Tuning a minibinder against a bacterial methyltransferase

The target is a class I SAM-dependent methyltransferase from Bacillaceae, possibly just one domain of it: MIFIHYALDQSNKFSLENLKYKVGSLFNLDFLHNEEFDGVCLSNVIHLFLKEERKQLIEIMTSLLKPGGILALSCISFYDTANYGQGGEIEPNTFMKHKNKLLHFYSEEELHDILSEDYQIIQKKLHTQTELDPSGKKETLKLWFVAAKKKIKRID

The starting design is a minibinder of 64 residues: MLEEIALSKLENPSEVVARVDEEEQEKARRLQKEDPRIALIFELTVKDKKGKKFKILFLYIFNF

Predicted starting complex, target first:
């Protein structure tokens, strides 16, 4: 017990002060205020949608971030060759894997393109992540992990 | 830095998701399976060692 507490304390650079949650639509966040957040995290979200929806999501996230705030996201990489191409291709590099579930595989160039207008990318790396699907089977993903800083727009 | 906080939440989403009881997690998975737009929407307030607070929106969809 003592060793567990000591180890957790030494590894903990930040403390969680408050957490609240709800289940709701990503495209209906009207209960949140413009520029409310210092950071926004999209964990395995953006790759589930068609091109226009992915664009809309970035716009929504951008509106919720303070200038200079951090957008962090994870999404499936084009290097995820084990998962690529499964199902019918609906848009370039976007496949209908399951009923009502798309997977879009991001190239590095496309990832930069969706962020270049409003963000400066600070970090980008490939990460291999193992998750359990609803049936309890392991699934391995090759993901982009990106941190990007929202540009500060100055008035004169 | 904020980027370190945000990236750590991406690397360990289970630490945040585990705060939702198992029944609510299962309901979320069921809803998300039928509607890909449904997510768990978390509002986090985190504090650094100097006491500075950061407000973070964390959006999560279960992989299935």
């Amino acid at each position: 017990m003592i060793f567990i507490h000591y180890a957790l304390d030494q590894s903990n650079k930040f403390s969680l002060e408050n957490l609240k949650y709800k289940v709701g639509s990503l495209f209906n966040l009207d209960f949140l205020h413009n520029e409310e957040f210092d950071g926004v995290c999209l964990s395995n979200v953006i790759h589930l949608f068609l091109k226009e929806e992915r664009k809309q999501l970035i716009e929504i996230m951008t509106s919720l971030l303070k200038p200079g705030g951090i957008l962090a996201l994870s999404c499936i990489s084009f290097y995820d060759t084990a998962n690529y191409g499964q199902g019918g291709e609906i848009e370039p590099n976007t496949f209908m894997k399951h009923k009502n579930k798309l997977l879009h595989f991001y190239s590095e160039e496309e990832l930069h393109d969706i962020l270049s207008e409003d963000y400066q990318i600070i970090q980008k790396k490939l990460h291999t992540q193992t998750e359990l699907d609803p049936s309890g089977k392991k699934e391995t993903l090759k993901l982009w992990f990106v941190a990007a800083k929202k540009k500060i727009k100055r008035i004169d | 830095m904020l980027e370190e906080i945000a990236l750590s939440k991406l690397e360990n989403p289970s630490e945040v998701v585990a705060r939702v009881d198992e029944e609510e997690q299962e309901k979320a998975r069921r809803l998300q399976k039928e509607d890909p737009r449904i997510a768990l929407i978390f509002e986090l307030t985190v504090k650094d060692k100097k006491g500075k607070k950061f407000k973070i929106l964390f959006l999560y969809i279960f992989n299935f």

The site is broad. The binder's first strand pairs backbone to backbone with the target around Lys20 to Gly24, and its second strand does the same along Asp38 to Ser43. Its first helix lies across the target's Ile70, Ala72 and Phe145. Nothing here is measured in a lab: structures and binding effects alike are computational predictions. Each design is made from, and compared with, the best so far, called the incumbent.

Design 1. Relative to the starting design, Pro13 to Ser seems to favor complex formation. This position, in the binder's second helix, only grazes the target's Ser43 as proline, and serine adds an equally faint touch on Gln129. Those contacts explain little, though replacing a rigid proline may let the backbone settle differently. Elsewhere, the binder's Leu10 reaches the target's Phe145 and its Ile56 meets Gly39. The serine version becomes the incumbent.

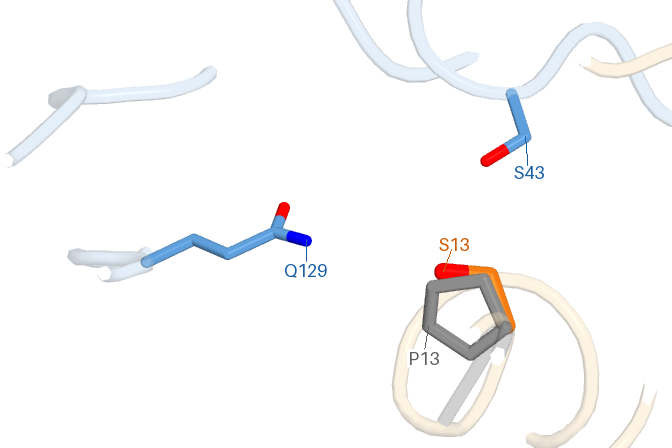
Pro13 to Ser near the target's Ser43 and Gln129, with the old side chain in gray, the new one in orange and target residues in blue. Throughout, dashed lines are the polar contacts of just the one model drawn; some don't hold up in repeat predictions, and the text doesn't count them.

Design 2. For Phe54 to Tyr with Tyr60 to Lys, the binding outlook is likely neutral. Both sit on the binder's second strand. Tyr54 keeps the phenylalanine's contact with the target's Asp38 and adds Phe14. Lys60 trades the tyrosine's light touches for firmer contact with the target's Ser43 and a salt bridge to Glu131. The charges are complementary, but the pair brings no net gain, and the incumbent stays.

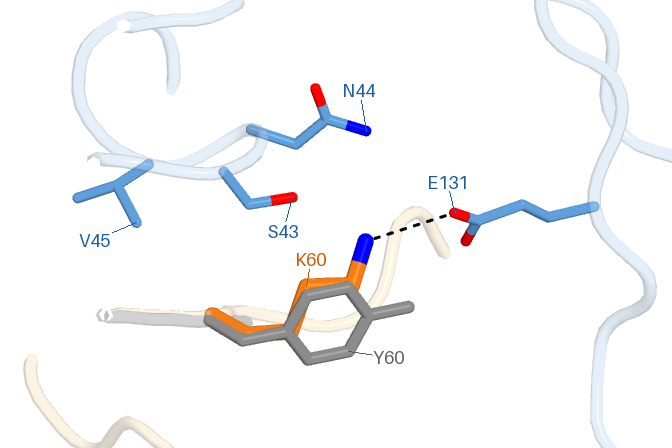
Tyr60 to Lys, with the target's Ser43, Asn44, Val45 and Glu131.

Design 3. With Leu40 to Ile and Tyr60 to Glu, predicted affinity falls far below the incumbent's. On the binder's first strand, Ile40 rests against the target's Tyr21, which leucine only brushed. Glu60 retains just a faint contact with the target's Ser43. Placing an acid near the target's Glu131, where lysine found a partner, could be repulsive. The isoleucine may share the blame, and neither substitution is kept.

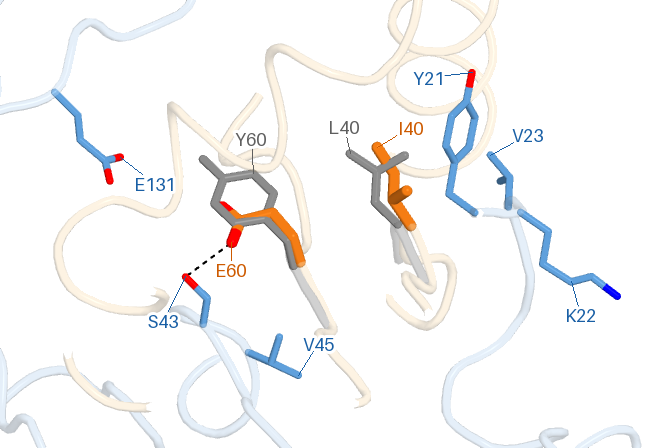
Leu40 to Ile and Tyr60 to Glu, with the target's Tyr21, Lys22, Val23, Ser43, Val45 and Glu131.

Design 4. The Glu34 to Asp variant is predicted to engage the target about as well as the incumbent. The glutamate, in the binder's third helix, just reaches the target's Asn100, while the shorter aspartate has no lasting contact. Apparently there is little to lose here, and the incumbent carries on.

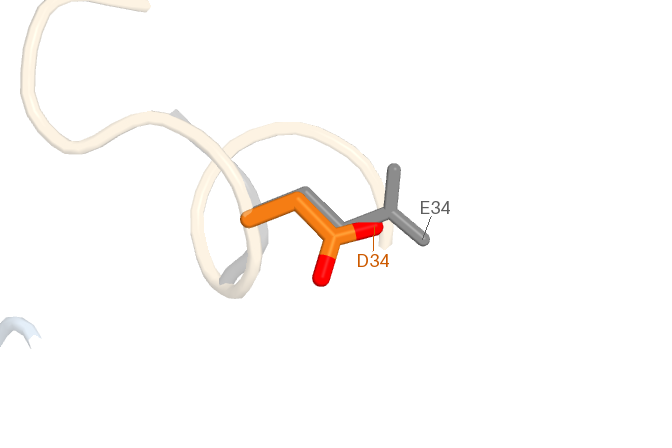
Glu34 to Asp, with no target residue close enough to be drawn.

Design 5. The computed consequence of Arg19 to Asn with Arg37 to Met is preserved binding. Asn19, in the binder's second helix, still touches the target's Leu19. Met37, in the loop before the first strand, gives up arginine's salt bridge to the target's Glu53 but keeps the backbone hydrogen bond to Leu26 and the contact with Phe27. That suggests the salt bridge is dispensable, although a new hydrogen bond from the binder's Glu24 to the target's Tyr21 may compensate. The incumbent is unchanged.

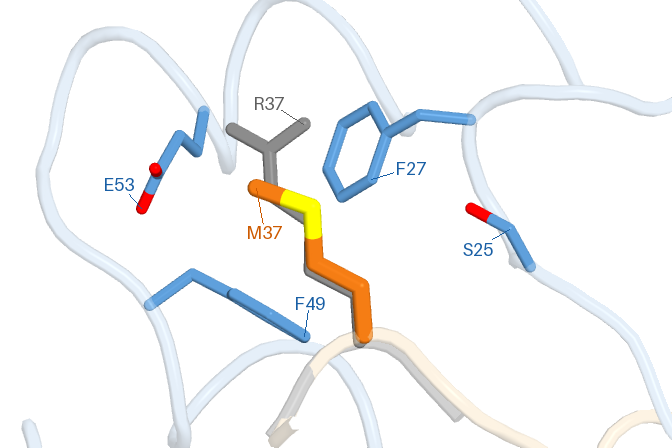
Arg37 to Met, with the target's Ser25, Phe27, Phe49 and Glu53.

Design 6. Ala39 to Lys with Asn63 to Ser is predicted to make the binder far less potent at binding. Lys39, on the first strand, keeps alanine's backbone bond to the target's Gly24 and its contact with Leu26, and extends to Val45. That puts a charge in greasy surroundings, which is often costly. Near the binder's tail, Asn63 had hydrogen bonds to the target's Asn44, His47 and Lys101, and serine swaps them for a bond to Glu131. The His47 bond also vanishes in neutral designs, so its loss alone is an unlikely cause. Either substitution could be responsible, and both are dropped.

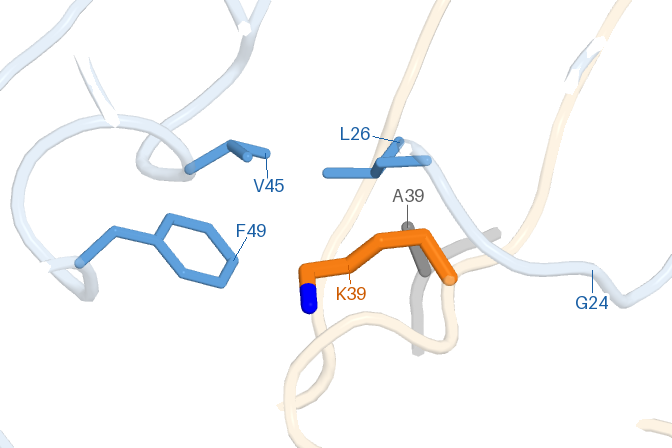
Ala39 to Lys, with the target's Gly24, Leu26, Val45 and Phe49.

Design 7. Tyr60 to Lys, now on its own, seems to leave complex formation unaffected. Lysine again lies against the target's Ser43 and pairs with Glu131, where tyrosine made only glancing contact. An exposed salt bridge often does little more than repay the cost of shedding water, which may be the case here. The incumbent keeps its tyrosine.

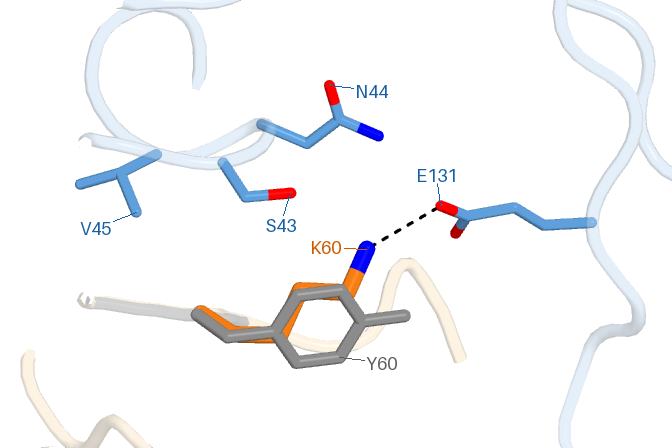
Tyr60 to Lys as a single substitution, with the target's Ser43, Asn44, Val45 and Glu131.

Design 8. The binding outlook for Ile61 to Asn is likely neutral. At the end of the binder's second strand, isoleucine touches the target's Val45, Leu48 and Phe49, and asparagine holds on to Leu48 only. A polar residue would seem a poor match for that patch, but the binder's Pro36 picks up the target's Phe49 and may offset the loss. Ile61 stays in the incumbent.

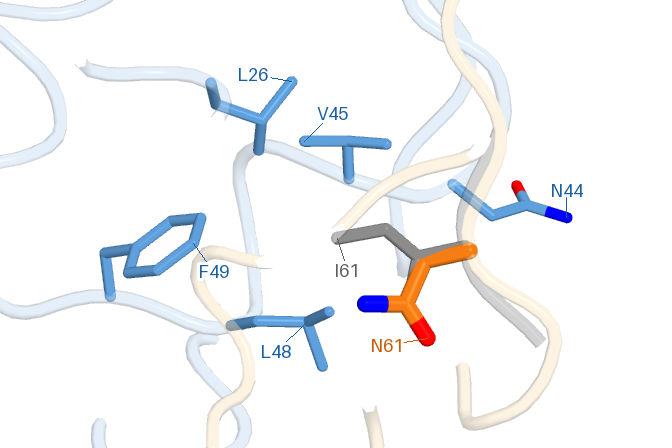
Ile61 to Asn, with the target's Leu26, Asn44, Val45, Leu48 and Phe49.

Design 9. With Leu10 to Tyr, predicted affinity is diminished. The leucine, in the binder's first helix, nestles among the target's Cys41, Ser43, Ala72, Leu73 and Phe145. Tyrosine is modelled against a different set of target residues altogether: His5, Tyr6 and Asp9. The binder's Glu3 also loses the target's Ile70, and its Glu11 loses Lys125 and Phe145. A plausible reading is that the larger, hydroxyl-bearing ring does not fit the leucine's niche and the helix is displaced. Leu10 is retained.

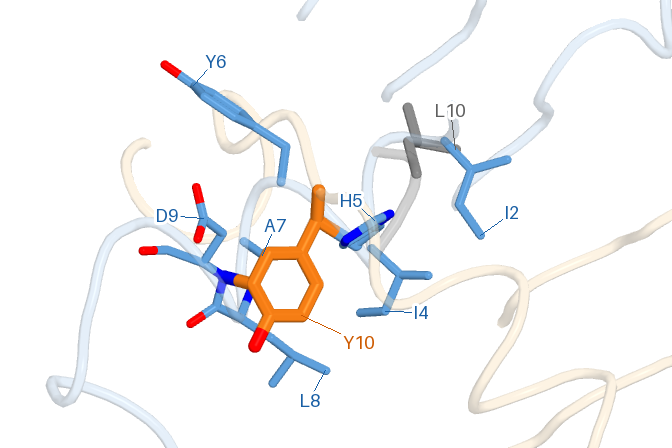
Leu10 to Tyr, with the old binder laid onto the new pose and the target's Ile2 and Ile4 through Asp9 drawn.

Design 10. In the variant carrying Ala6 to Ser and Leu57 to Gln, modelled engagement of the target wanes sharply. Ala6, in the first helix, lightly touches the target's Cys41, Ile70 and Ala72, and serine lets go of them. Gln57, on the second strand, keeps the backbone bonds to the target's Gly39 and Cys41 and the contacts with Phe37 and Val40, but loses Leu32. Both substitutions bring polar groups to hydrophobic surfaces, a likely reason for the drop, though their shares cannot be separated. Neither is carried forward.

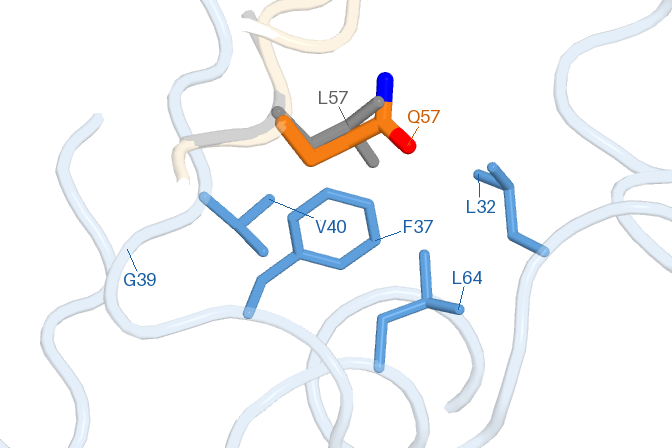
Leu57 to Gln, with the target's Leu32, Phe37, Gly39, Val40 and Leu64.

Design 11. The expected consequence of Leu31 to Lys is preserved binding. Either side chain, projecting from the binder's third helix, only skims the target's Val23. The position is probably peripheral enough for a charge to stay in water. The incumbent stands.

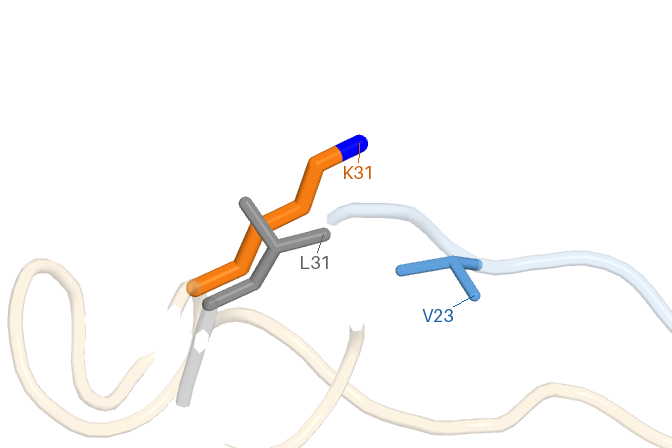
Leu31 to Lys, beside the target's Val23.

Design 12. Glu11 to Arg with Phe42 to Tyr may leave the binder about as potent at binding as the incumbent. Arg11, in the first helix, forfeits the salt bridge to the target's Lys125 but still leans on Phe145. On the first strand, Tyr42 stays with the target's Tyr21 and shifts from Leu19 to Lys20. As in design 5, a salt bridge goes without evident cost while the neighboring aromatic contact survives. The pair is not adopted.

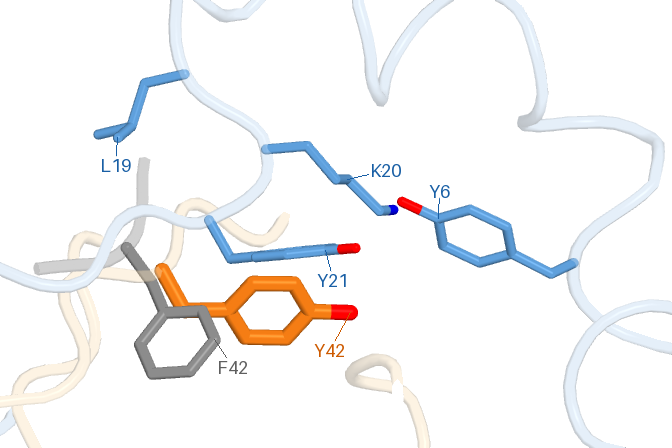
Phe42 to Tyr, with the target's Tyr6, Leu19, Lys20 and Tyr21.

Design 13. Relative to the incumbent, Leu44 to Phe with Phe54 to Tyr seems to favor complex formation. Position 44, on the first strand, contacts the target's Leu16 and Leu19 before and after, and the broader ring may cover them more fully. Position 54 remains against the target's Asp38. The binder's first helix also gains contacts, Glu3 with the target's Ile122 and Leu7 with Val146. Tyr54 was part of neutral design 2, which hints that Phe44 matters more, but neither is tested alone. Both enter the new incumbent.

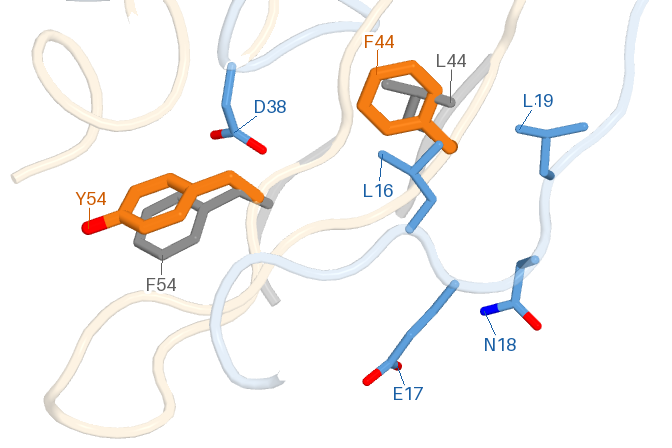
Leu44 to Phe and Phe54 to Tyr, with the target's Leu16 through Leu19 and Asp38.

Design 14. For Leu2 to Lys with Lys49 to Asp, the binding outlook is likely negative. At the start of the first helix, Leu2 lies against the target's Asp38 and Ile70. Lysine keeps Ile70 and hydrogen bonds to the backbone of Gly68, but leaves Asp38 despite its opposite charge. Position 49, in the loop between the binder's strands, has no stable target contact in either form. Poorer hydrophobic cover at position 2 is one explanation, though an indirect effect of the charge reversal is possible too. Both are discarded.

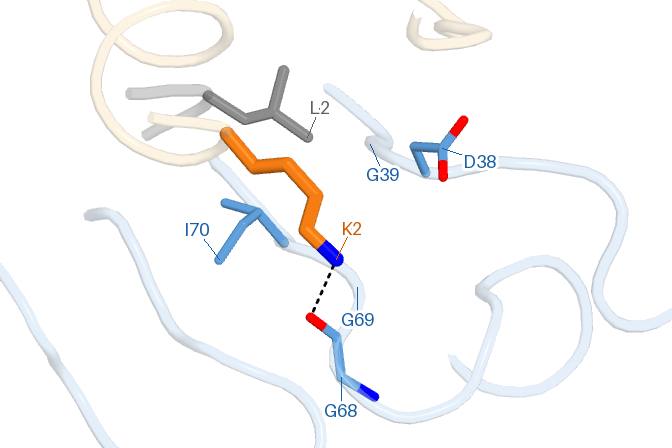
Leu2 to Lys, with the target's Asp38, Gly39, Gly68, Gly69 and Ile70.

Design 15. With Lys33 to Glu, predicted affinity is retained. Both side chains make only marginal contact from the third helix to the target's Asn100, so the sign of the charge appears to matter little. The incumbent keeps its lysine.

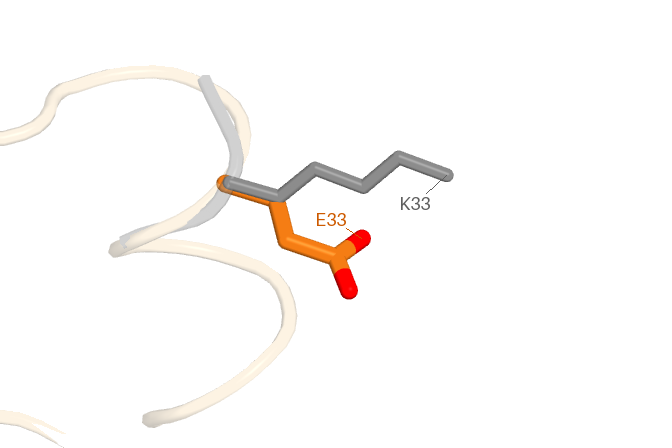
Lys33 to Glu, with no target residue near enough to be shown.

Design 16. For the variant with Ile41 to Ala and Lys55 to Phe, computed engagement falls steeply. Ala41 keeps the first strand's backbone bond to the target's Lys22 but loses isoleucine's packing against Lys22, Gly24 and Phe31. On the second strand, Lys55 had a salt bridge to the target's Glu36, contact with Phe37 and backbone bonds to Asp38 and Gly39. Phenylalanine merely brushes that stretch. Each strand loses part of its grip, so either substitution could drive the decline, and neither is kept.

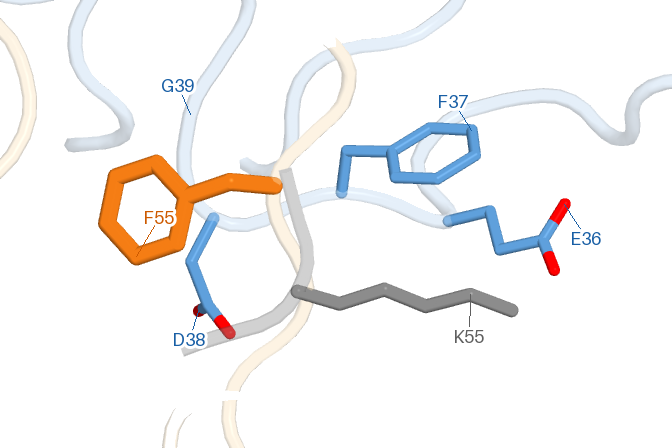
Lys55 to Phe, with the target's Glu36, Phe37, Asp38 and Gly39.

The best design overall is design 13, which carries Pro13 to Ser, Leu44 to Phe and Phe54 to Tyr. It is predicted to bind far better than the start, with a confidently modelled interface.

Its sequence is: MLEEIALSKLENSSEVVARVDEEEQEKARRLQKEDPRIALIFEFTVKDKKGKKYKILFLYIFNF

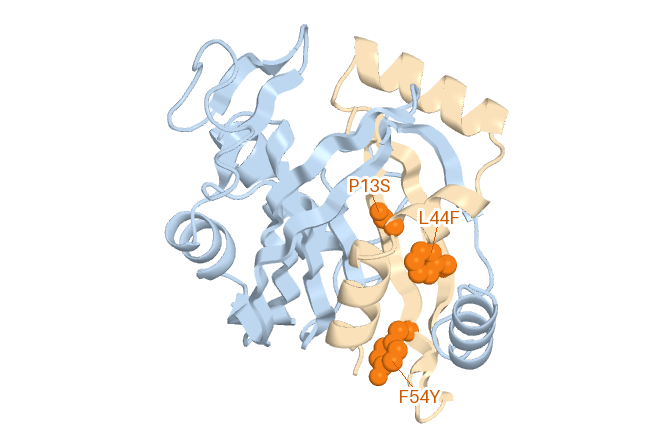
The final complex, with the target in pale blue, the binder in pale orange and the side chains that differ from the start as orange spheres.

What does this target want from a binder? The predictions favor two strands paired with its backbone and backed by hydrophobic side chains. On the binder's first strand, that means small Ala39 by the target's Leu26, Ile41 against Phe31, and Phe44 over Leu16 and Leu19. On the second, it means Leu57 against the target's Leu32, Phe37 and Val40, with Lys55 beside Glu36 and Tyr54 by Asp38. They also favor Leu10 in its niche by the target's Ala72 and Phe145, nonpolar residues at binder positions 2 and 6, serine over proline at 13, and Asn63 hydrogen bonding near the tail. Apart from positions 10 and 13, these preferences are inferred from paired substitutions.

The predictions argue against tyrosine at binder position 10 and, less certainly, against an acid at 60, a charge at 2 or 39, polar residues at 6 or 57, a smaller residue at 41, or replacing Lys55 or Asn63. Positions 31, 33, 34 and 61 tolerate the changes tried, and adding or removing the salt bridges at 11, 37 and 60 makes little predicted difference.